# Designing a minibinder for a phage tail assembly chaperone

The target is a phage tail assembly chaperone from Pseudomonas japonica.

Target sequence: MKFYSPSTGGFYCPVIHKKSMPADVIEISDAQHQEFLLGLSGGKRLDVDQDGTLILMDASVDLEAIERSWRDAELSRVAWLRDRHRDESDMQLQTTLTVEQFAALLAYMQLLRDWPQAPAFPHTAQRPETPNWISIQAR

Starting binder sequence: MSDMERIMRLLKKEELTESEADEAIRLAKKLGNFAWQMLRGDDGNMYLEVVYKGKEYLHKIIKN

The predicted pose of the binder on its target:
Amino acid sequence: MKFYSPSTGGFYCPVIHKKSMPADVIEISDAQHQEFLLGLSGGKRLDVDQDGTLILMDASVDLEAIERSWRDAELSRVAWLRDRHRDESDMQLQTTLTVEQFAALLAYMQLLRDWPQAPAFPHTAQRPETPNWISIQAR
Amino acid sequence: MSDMERIMRLLKKEELTESEADEAIRLAKKLGNFAWQMLRGDDGNMYLEVVYKGKEYLHKIIKN
């Protein structure tokens, strides 16, 4: 029987760690201990899922999570531009975006939705390019 | 003596010197399938923990 501390990233053995065990340790089986140590040696990392279970994460899976989070944040950052254009059109006001800019916005948002299926995913350098005018509008 | 025979001989000892622990780590890295970690015990001593094929080896590291 072994223990793992998420806060220290260390494994603890009751034989030699009776007083120094961190408060956040999670009990693991001997089989889990071997699996986790081998994974860490190979460049993977341990994480705690929503259920409190230790899971061994591939380095590429970590990048996938980062890129999905970025994609969601970017969609949120620009969604108000779409909403404003639709509101302006519905009220028969002169729109702030041109027809061409609105089409480019919708295309960009679709590239963002499709990013996790893109061949270059999850490579950060290969993210969908933001139209330059969006950054000016979105701040 | 093969690298496998050498590391298994080291792991069968009750304690390892600092030099022996360093050698065990080098062999574990070279062979693969050996998981290892250095641990500091409550007694202040360093320990080498090695796991291979579901077996765990824990050795106090002593001065050369």
């Amino acid at each position: 029987m072994k223990f793992y501390s998420p806060s220290t990233g260390g494994f603890y053995c009751p034989v030699i760690h009776k007083k120094s065990m961190p408060a956040d340790v999670i009990e693991i089986s001997d089989a889990q201990h071997q699996e986790f140590l081998l994974g860490l040696s190979g460049g993977k990392r341990l994480d705690v899922d929503q259920d409190g279970t230790l899971i061994l994460m591939d380095a590429s899976v970590d990048l996938e999570a980062i890129e999905r989070s970025w994609r969601d944040a970017e969609l949120s950052r620009v969604a108000w531009l779409r909403d404003r254009h639709r509101d302006e059109s519905d009220m028969q006001l002169q729109t702030t975006l041109t027809v061409e800019q609105f089409a480019a916005l919708l295309a960009y948002m679709q590239l963002l939705r499709d990013w996790p299926q893109a061949p270059a995913f999850p490579h950060t350098a290969q993210r969908p390019e933001t139209p330059n005018w969006i950054s000016i509008q979105a701040r | 003596m093969s690298d496998m025979e050498r590391i298994m001989r080291l792991l069968k000892k009750e304690e390892l010197t600092e030099s022996e622990a360093d050698e065990a780590i080098r062999l574990a890295k070279k062979l693969g399938n050996f998981a290892w970690q250095m641990l500091r015990g409550d007694d202040g001593n360093m320990y080498l923990e090695v796991v291979y094929k579901g077996k765990e080896y824990l050795h106090k590291i002593i001065k050369n």

Every structure and binding effect described here is predicted by computation, and none has been measured in a laboratory.

## The second and third strands

What happens with Tyr47→Glu, on the binder's second strand? This mutant underperforms in silico, and the starting design remains the parent. The substitution trades an aromatic ring for a negative charge, but neither design can be placed reliably on the target, so there are no contacts to explain the difference.

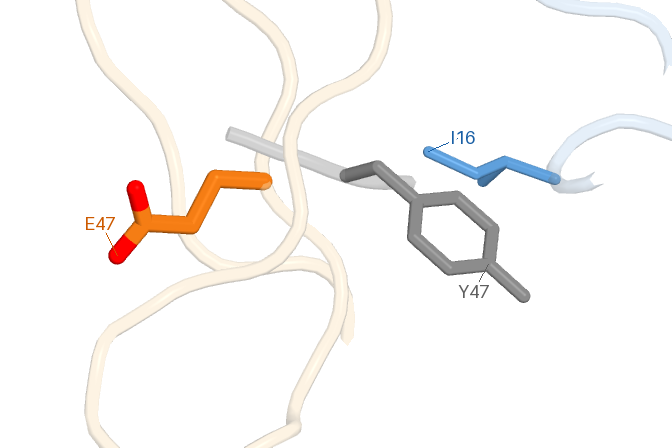
Close-up of Tyr47→Glu with target Ile16, showing the old side chain in gray, the new one in orange and the target in blue. In every panel, a dashed line is a polar contact in that particular model; the text follows the consensus of the predictions, so the two can differ.

How about Val51→Leu, farther along the same strand? It is predicted to stabilize the complex and becomes the new parent. With valine the binder's placement is uncertain, whereas leucine rests against His33 and Gln34 on a target helix. Its extra carbon plausibly gives it the reach to cover that surface.

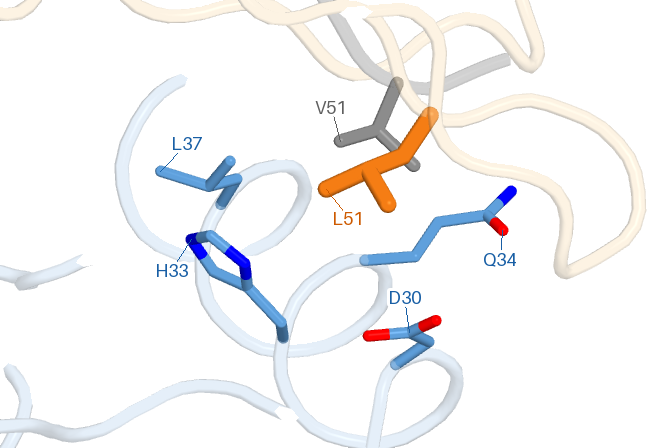
Val51→Leu with target Asp30, His33, Gln34 and Leu37.

What does Glu56→Ser do on the third strand? The result is a large predicted gain, and the substitution is carried forward. Glutamate forms a salt bridge with the target's Lys2, but it also sits near the like charge of the target's Asp30. Serine hydrogen-bonds to Lys2 and fits against Asp30. The likely lesson is that a salt bridge can be worth giving up when it brings repulsion with it.

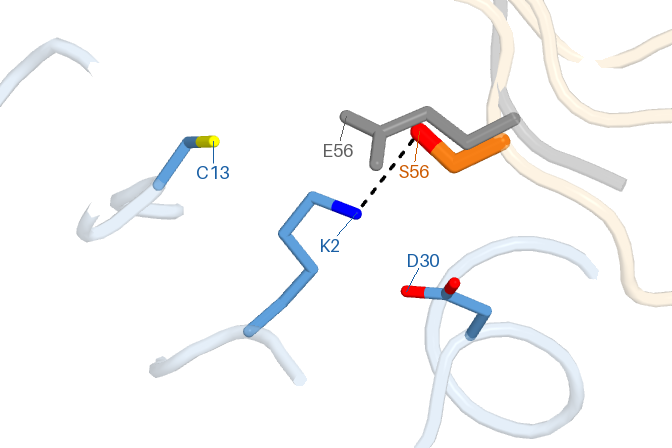
Glu56→Ser with target Lys2, Cys13 and Asp30.

How does Leu51→His compare? It is predicted to diminish binding, so leucine stays. In this parent, leucine touches the target's Asp30, His33 and Gln34. Histidine keeps those neighbors and adds a hydrogen bond to His33, while binder Asp42 gains one to the backbone of target Ser20. However, the backbones of binder Asn33 and Lys53 lose their hydrogen bonds to target Gln34, which may cost more than the new bonds repay.

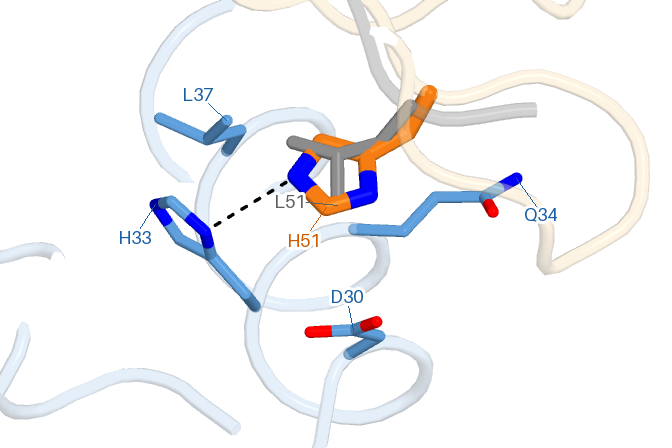
Leu51→His with target Asp30, His33, Gln34 and Leu37.

## Across the binder's sheet

Does Trp36→Gln, on the first strand, make a difference? Predicted binding is essentially unchanged, and the parent is kept. Tryptophan only grazes the target's Leu37, and glutamine makes no consistent contact. Even a very large side chain can apparently contribute little when it lies at the margin of an interface.

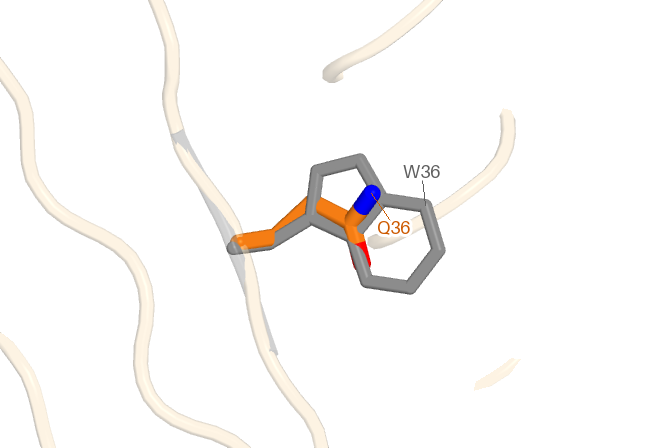
Trp36→Gln, with no target residue close enough to be drawn.

What comes of Ala35→Tyr/Tyr47→Ile/Leu51→Ser, spanning the first and second strands? This mutant suffers a large predicted loss and is set aside. In the parent, Ala35 nestles against the target's Gln34, Leu37 and Leu38, Tyr47 lies on its Ile16, and Leu51 covers its Asp30, His33 and Gln34. The mutant has no dependable placement at all. Crowding at 35 and lost nonpolar surface at 47 and 51 are plausible causes, but they cannot be separated here.

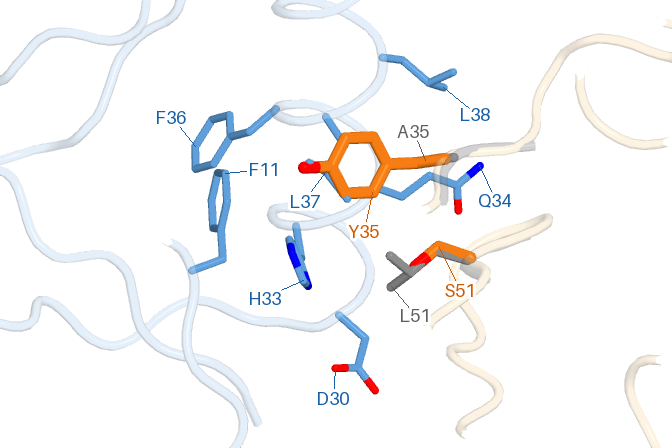
Ala35→Tyr and Leu51→Ser laid onto the parent's pose, with target residues including Asp30, His33, Gln34, Leu37 and Leu38.

What about exchanging isomers, with Leu51→Ile? The substitution is predicted to destabilize the complex, and the parent stands. Isoleucine still meets the target's His33 and Gln34 but no longer reaches Asp30. It branches closer to the backbone than leucine does, so shape seems to matter here as well as hydrophobicity.

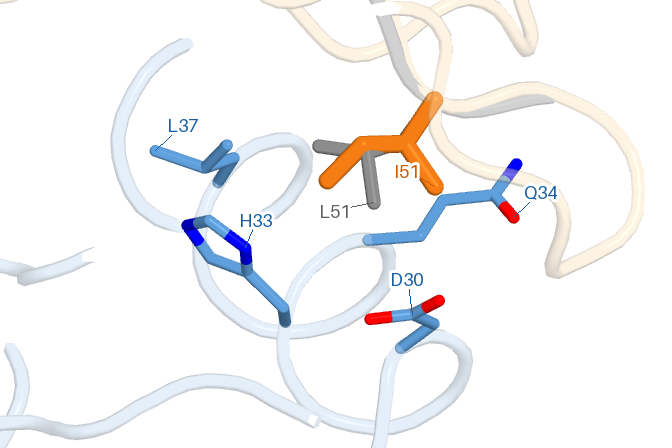
Leu51→Ile with target Asp30, His33, Gln34 and Leu37.

And if it comes in company, as Ser19→Asn/Glu49→Asp/Leu51→Ile? This mutant outperforms the parent in silico, and all three substitutions are carried forward. Position 19, in the binder's second helix, has no lasting target contact with either residue. Asp49, on the second strand, keeps glutamate's salt bridge to target Lys2 with a shorter side chain. Ile51 again gives up target Asp30, while binder Gln37 newly touches target Phe11. Since Leu51→Ile alone is a predicted loss, the benefit presumably depends on one or both of its companions.

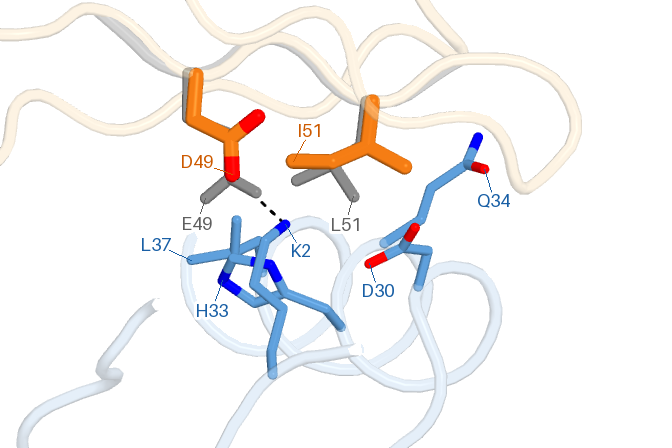
Leu51→Ile and Glu49→Asp with target Lys2, Asp30, His33, Gln34 and Leu37.

How do three conservative substitutions, Asp49→Glu/Tyr52→Phe/Ser56→Thr, fare on the second and third strands? They are predicted to diminish binding sharply, and none is kept. Glu49 still pairs with target Lys2, and position 52 only skims target Gln34 with either ring. Threonine loses serine's hydrogen bond to Lys2 and makes only faint contact with it and with target Asp30. The backbone bonds from binder Asn33 and Lys53 to Gln34 also disappear. The mutant does not reveal which substitution matters most.

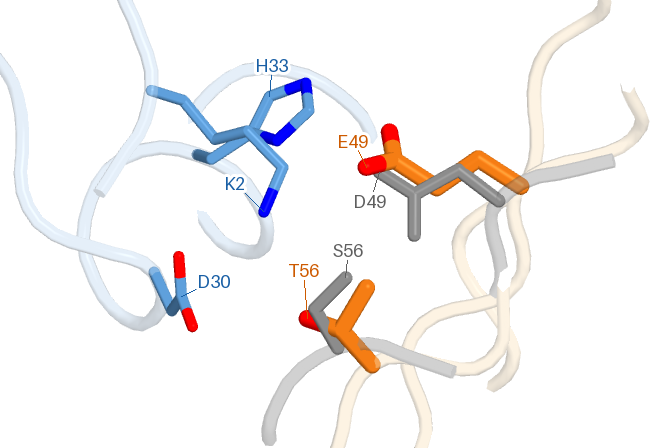
Asp49→Glu and Ser56→Thr with target Lys2, Asp30 and His33.

## The first strand and nearby loops

What is the effect of Ala35→Val by itself? It brings a predicted loss, so alanine stays. Valine touches the same target residues, Gln34, Leu37 and Leu38, but the backbones of binder Asn33 and Lys53 no longer bond to Gln34. The added bulk may hold the binder away from the target helix, which would also fit the result for the mutant containing Tyr35.

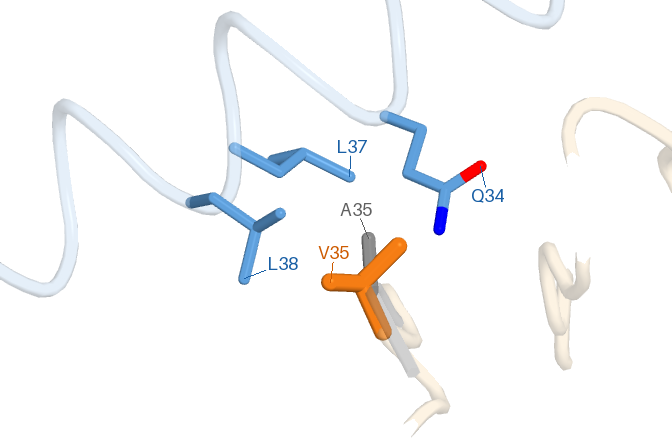
Ala35→Val with target Gln34, Leu37 and Leu38.

Where does Leu39→Ile/Asp49→Glu/Ser56→Gly, with one substitution on each strand, leave the design? It underperforms by a wide margin in silico and is dropped. Leu39 lies against Ile16 and His17 in a target loop, whereas isoleucine keeps only Ile16. Glu49 retains the salt bridge to target Lys2. Glycine has no hydroxyl to offer Lys2 and scarcely meets target Asp30. Any of the three could contribute, although this mutant shares Asp49→Glu with the previous triple substitution.

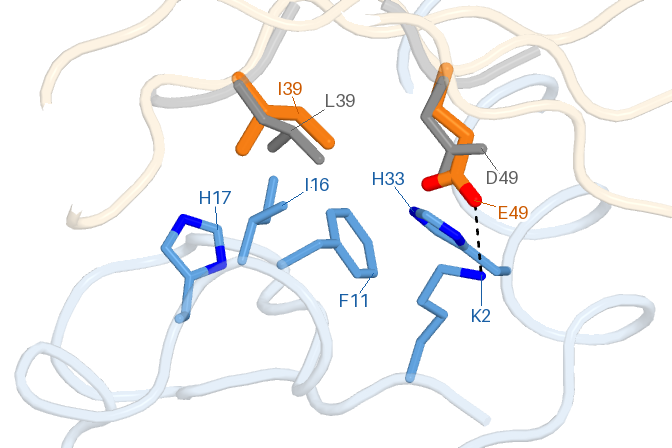
Leu39→Ile and Asp49→Glu with target Lys2, Phe11, Ile16, His17 and His33.

What follows from Phe34→Leu/Ala35→Val/Arg40→Ile, on the first strand and the loop leading into it? The combination is predicted to destabilize the complex, leaving the parent in place. Binder position 34 loses a glancing contact with target Leu38. Position 40 bonds to target His17 through its backbone, which isoleucine does just as arginine does. Val35 keeps alanine's neighbors, but the bonds from binder Asn33 and Lys53 to target Gln34 vanish again. Ala35→Val does this alone, so it could be enough to explain the result.

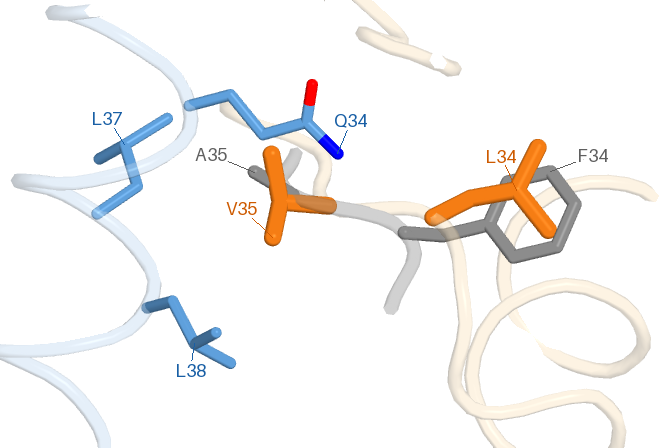
Ala35→Val and Phe34→Leu with target Gln34, Leu37 and Leu38.

What does Phe34→Leu do alone? It performs about as well as the parent in silico and is not adopted. Both side chains merely brush the target's Leu38. The aromatic ring seems dispensable, which makes this substitution an unlikely cause of the preceding predicted loss.

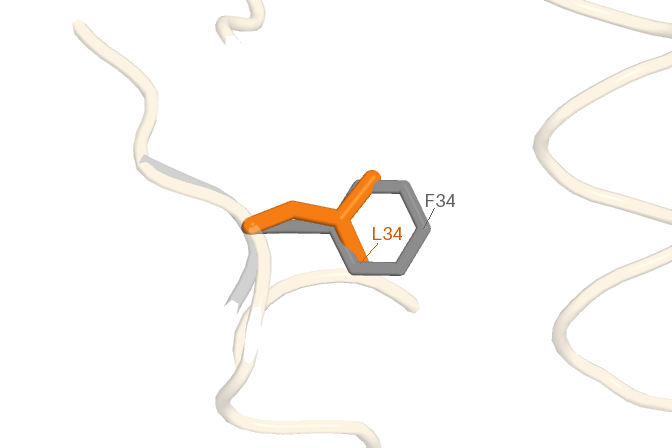
Phe34→Leu, with no target residue near enough to be shown.

How does the loop between the second and third strands respond to Gly54→Lys? The mutant is predicted to diminish binding, and glycine is retained. Lysine keeps this position's backbone hydrogen bond to target Gln34 and adds contact with target Ala31. Yet binder Lys53 loses its own backbone bond to Gln34, and Ser56 loses contact with target Asp30. Glycine allows backbone angles that other residues resist, so replacing it may reshape the turn and disturb its neighbors.

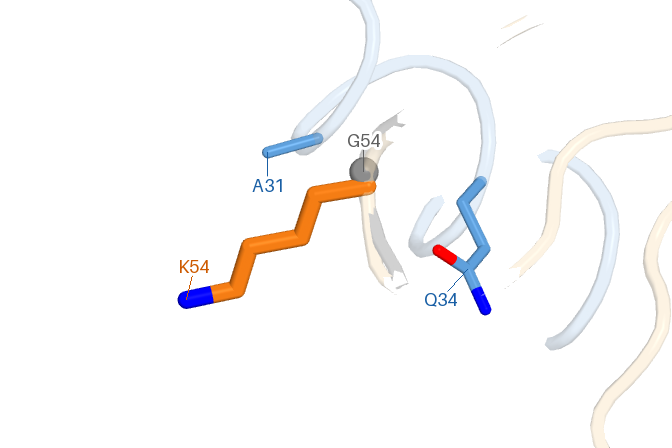
Gly54→Lys with target Ala31 and Gln34.

Does Leu39→Met change matters on the first strand? There is no clear predicted gain or loss, so the parent stays. Methionine covers the target's Ile16 and His17 as leucine does. One flexible nonpolar side chain seems able to stand in for the other.

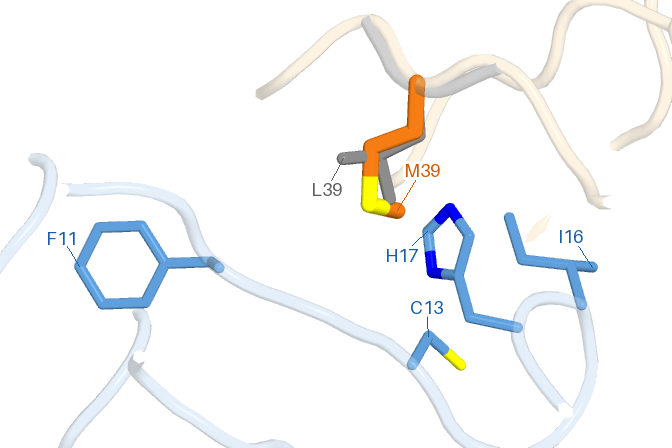
Leu39→Met with target Phe11, Cys13, Ile16 and His17.

## Around the target's Lys2 and Ile16

What happens with Ser56→Asn, from one neutral polar residue to another? It is predicted to destabilize the complex greatly, and serine remains. Asparagine still hydrogen-bonds to target Lys2 but loses the fit against target Asp30, so the hydrogen bond alone appears insufficient. Serine may be suited to this spot because it is small and uncharged yet still carries a hydroxyl, a combination that glutamate, glycine and the bulkier threonine and asparagine do not match.

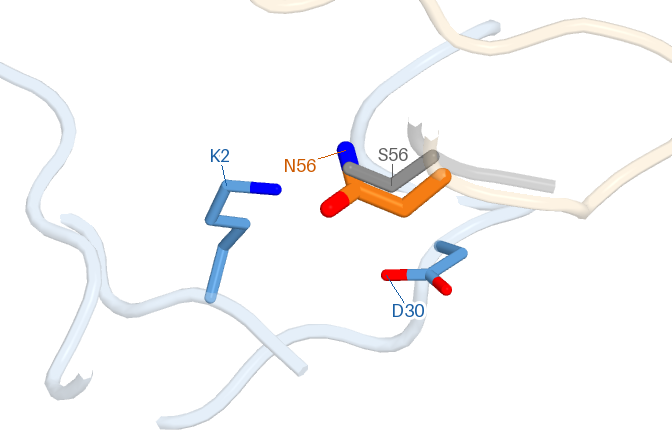
Ser56→Asn with target Lys2 and Asp30.

What about an aromatic ring on the first strand, with Leu39→Phe? Predicted binding stays about level, and leucine is kept. Phenylalanine holds on to the target's Ile16 and His17 and also reaches its Phe11, Cys13 and His33. The contacts do not explain why this wider reach earns nothing, and they caution against judging a side chain by how much it touches.

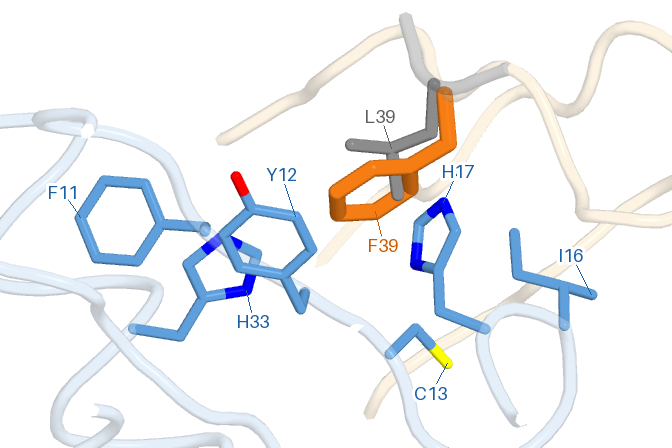
Leu39→Phe with target Phe11, Tyr12, Cys13, Ile16, His17 and His33.

How does Leu58→His fare on the third strand? A large predicted loss follows, and the parent is unchanged. Leucine sits against the target's Val15 and Ile16, while histidine only grazes Lys2, Cys13 and Ile16. A flat, polar ring is probably a poor partner for this aliphatic patch, where leucine can shield nonpolar surface from water.

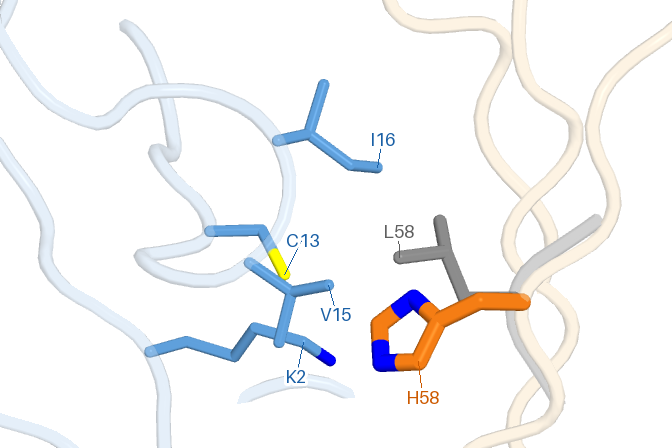
Leu58→His with target Lys2, Cys13, Val15 and Ile16.

What does Asp49→Glu do on its own, on the second strand? It is predicted to diminish binding greatly, so aspartate stays. Both acids form a salt bridge with target Lys2, but with glutamate, binder Ser56 loses contact with target Asp30. The shorter acid may hold the lysine in a geometry that also suits Ser56. This result points to Asp49 as a main source of the predicted gain from Ser19→Asn/Glu49→Asp/Leu51→Ile. It could also account for much of the predicted loss in the two triple mutants that restore glutamate, so those say little about Thr56 or Gly56 individually.

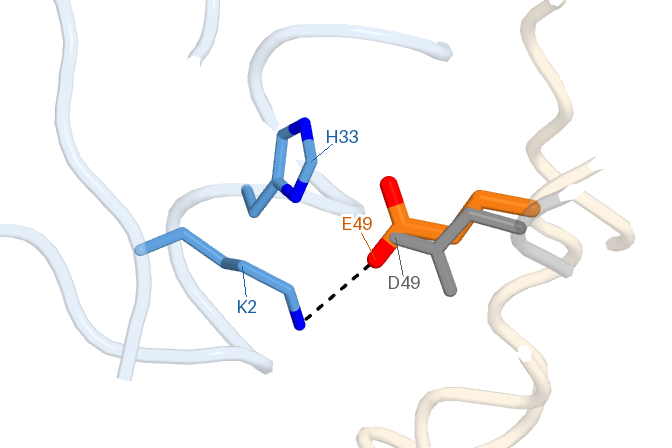
Asp49→Glu with target Lys2 and His33.

## The interface as a whole

The best design carries Ser19→Asn/Glu49→Asp/Val51→Ile/Glu56→Ser relative to the start. It far outperforms the starting design in silico, and its interface is predicted with confidence.

Final binder sequence: MSDMERIMRLLKKEELTENEADEAIRLAKKLGNFAWQMLRGDDGNMYLDVIYKGKSYLHKIIKN

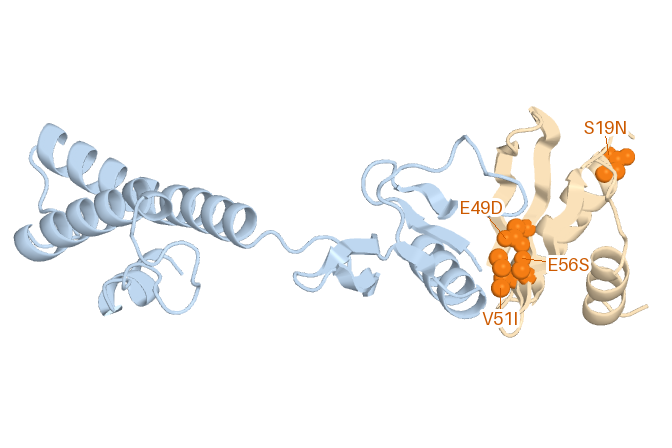
The whole final complex, with the target in pale blue, the binder in pale orange and side chains that differ from the start as orange spheres.

What does this target want from a binder? Around its Lys2 and Asp30, the predictions favor a short acid at binder position 49 and a small, neutral hydroxyl at 56. Aspartate supplies the salt bridge, while serine bonds to Lys2 without crowding Asp30 with more negative charge. Glutamate at either position and asparagine at 56 are best avoided.

Along the target helix, the predictions favor alanine at binder position 35, glycine at 54 and an aliphatic side chain at 51. Leucine does better than valine, histidine or isoleucine in single comparisons at 51, although the final design carries isoleucine and leucine is untested alongside Asp49. Binder Gln37 bonds to target His33 and touches Phe11 and Leu37. The backbones of binder Asn33, Lys53 and Gly54 bond to target Gln34, and substitutions that disrupt this network, including added bulk at 35 or 54, repeatedly come with predicted losses.

At the target loop around Val15, Ile16 and His17, the predictions favor nonpolar cover: leucine rather than histidine at binder position 58, tyrosine rather than glutamate at 47, and leucine, methionine or phenylalanine at 39. Binder Asp42 and the backbone of Arg40 add hydrogen bonds to this loop, while positions 34 and 36 tolerate the single substitutions tried. Throughout, the predictions favor side chains that fit without disturbing their neighbors over those that simply add contacts.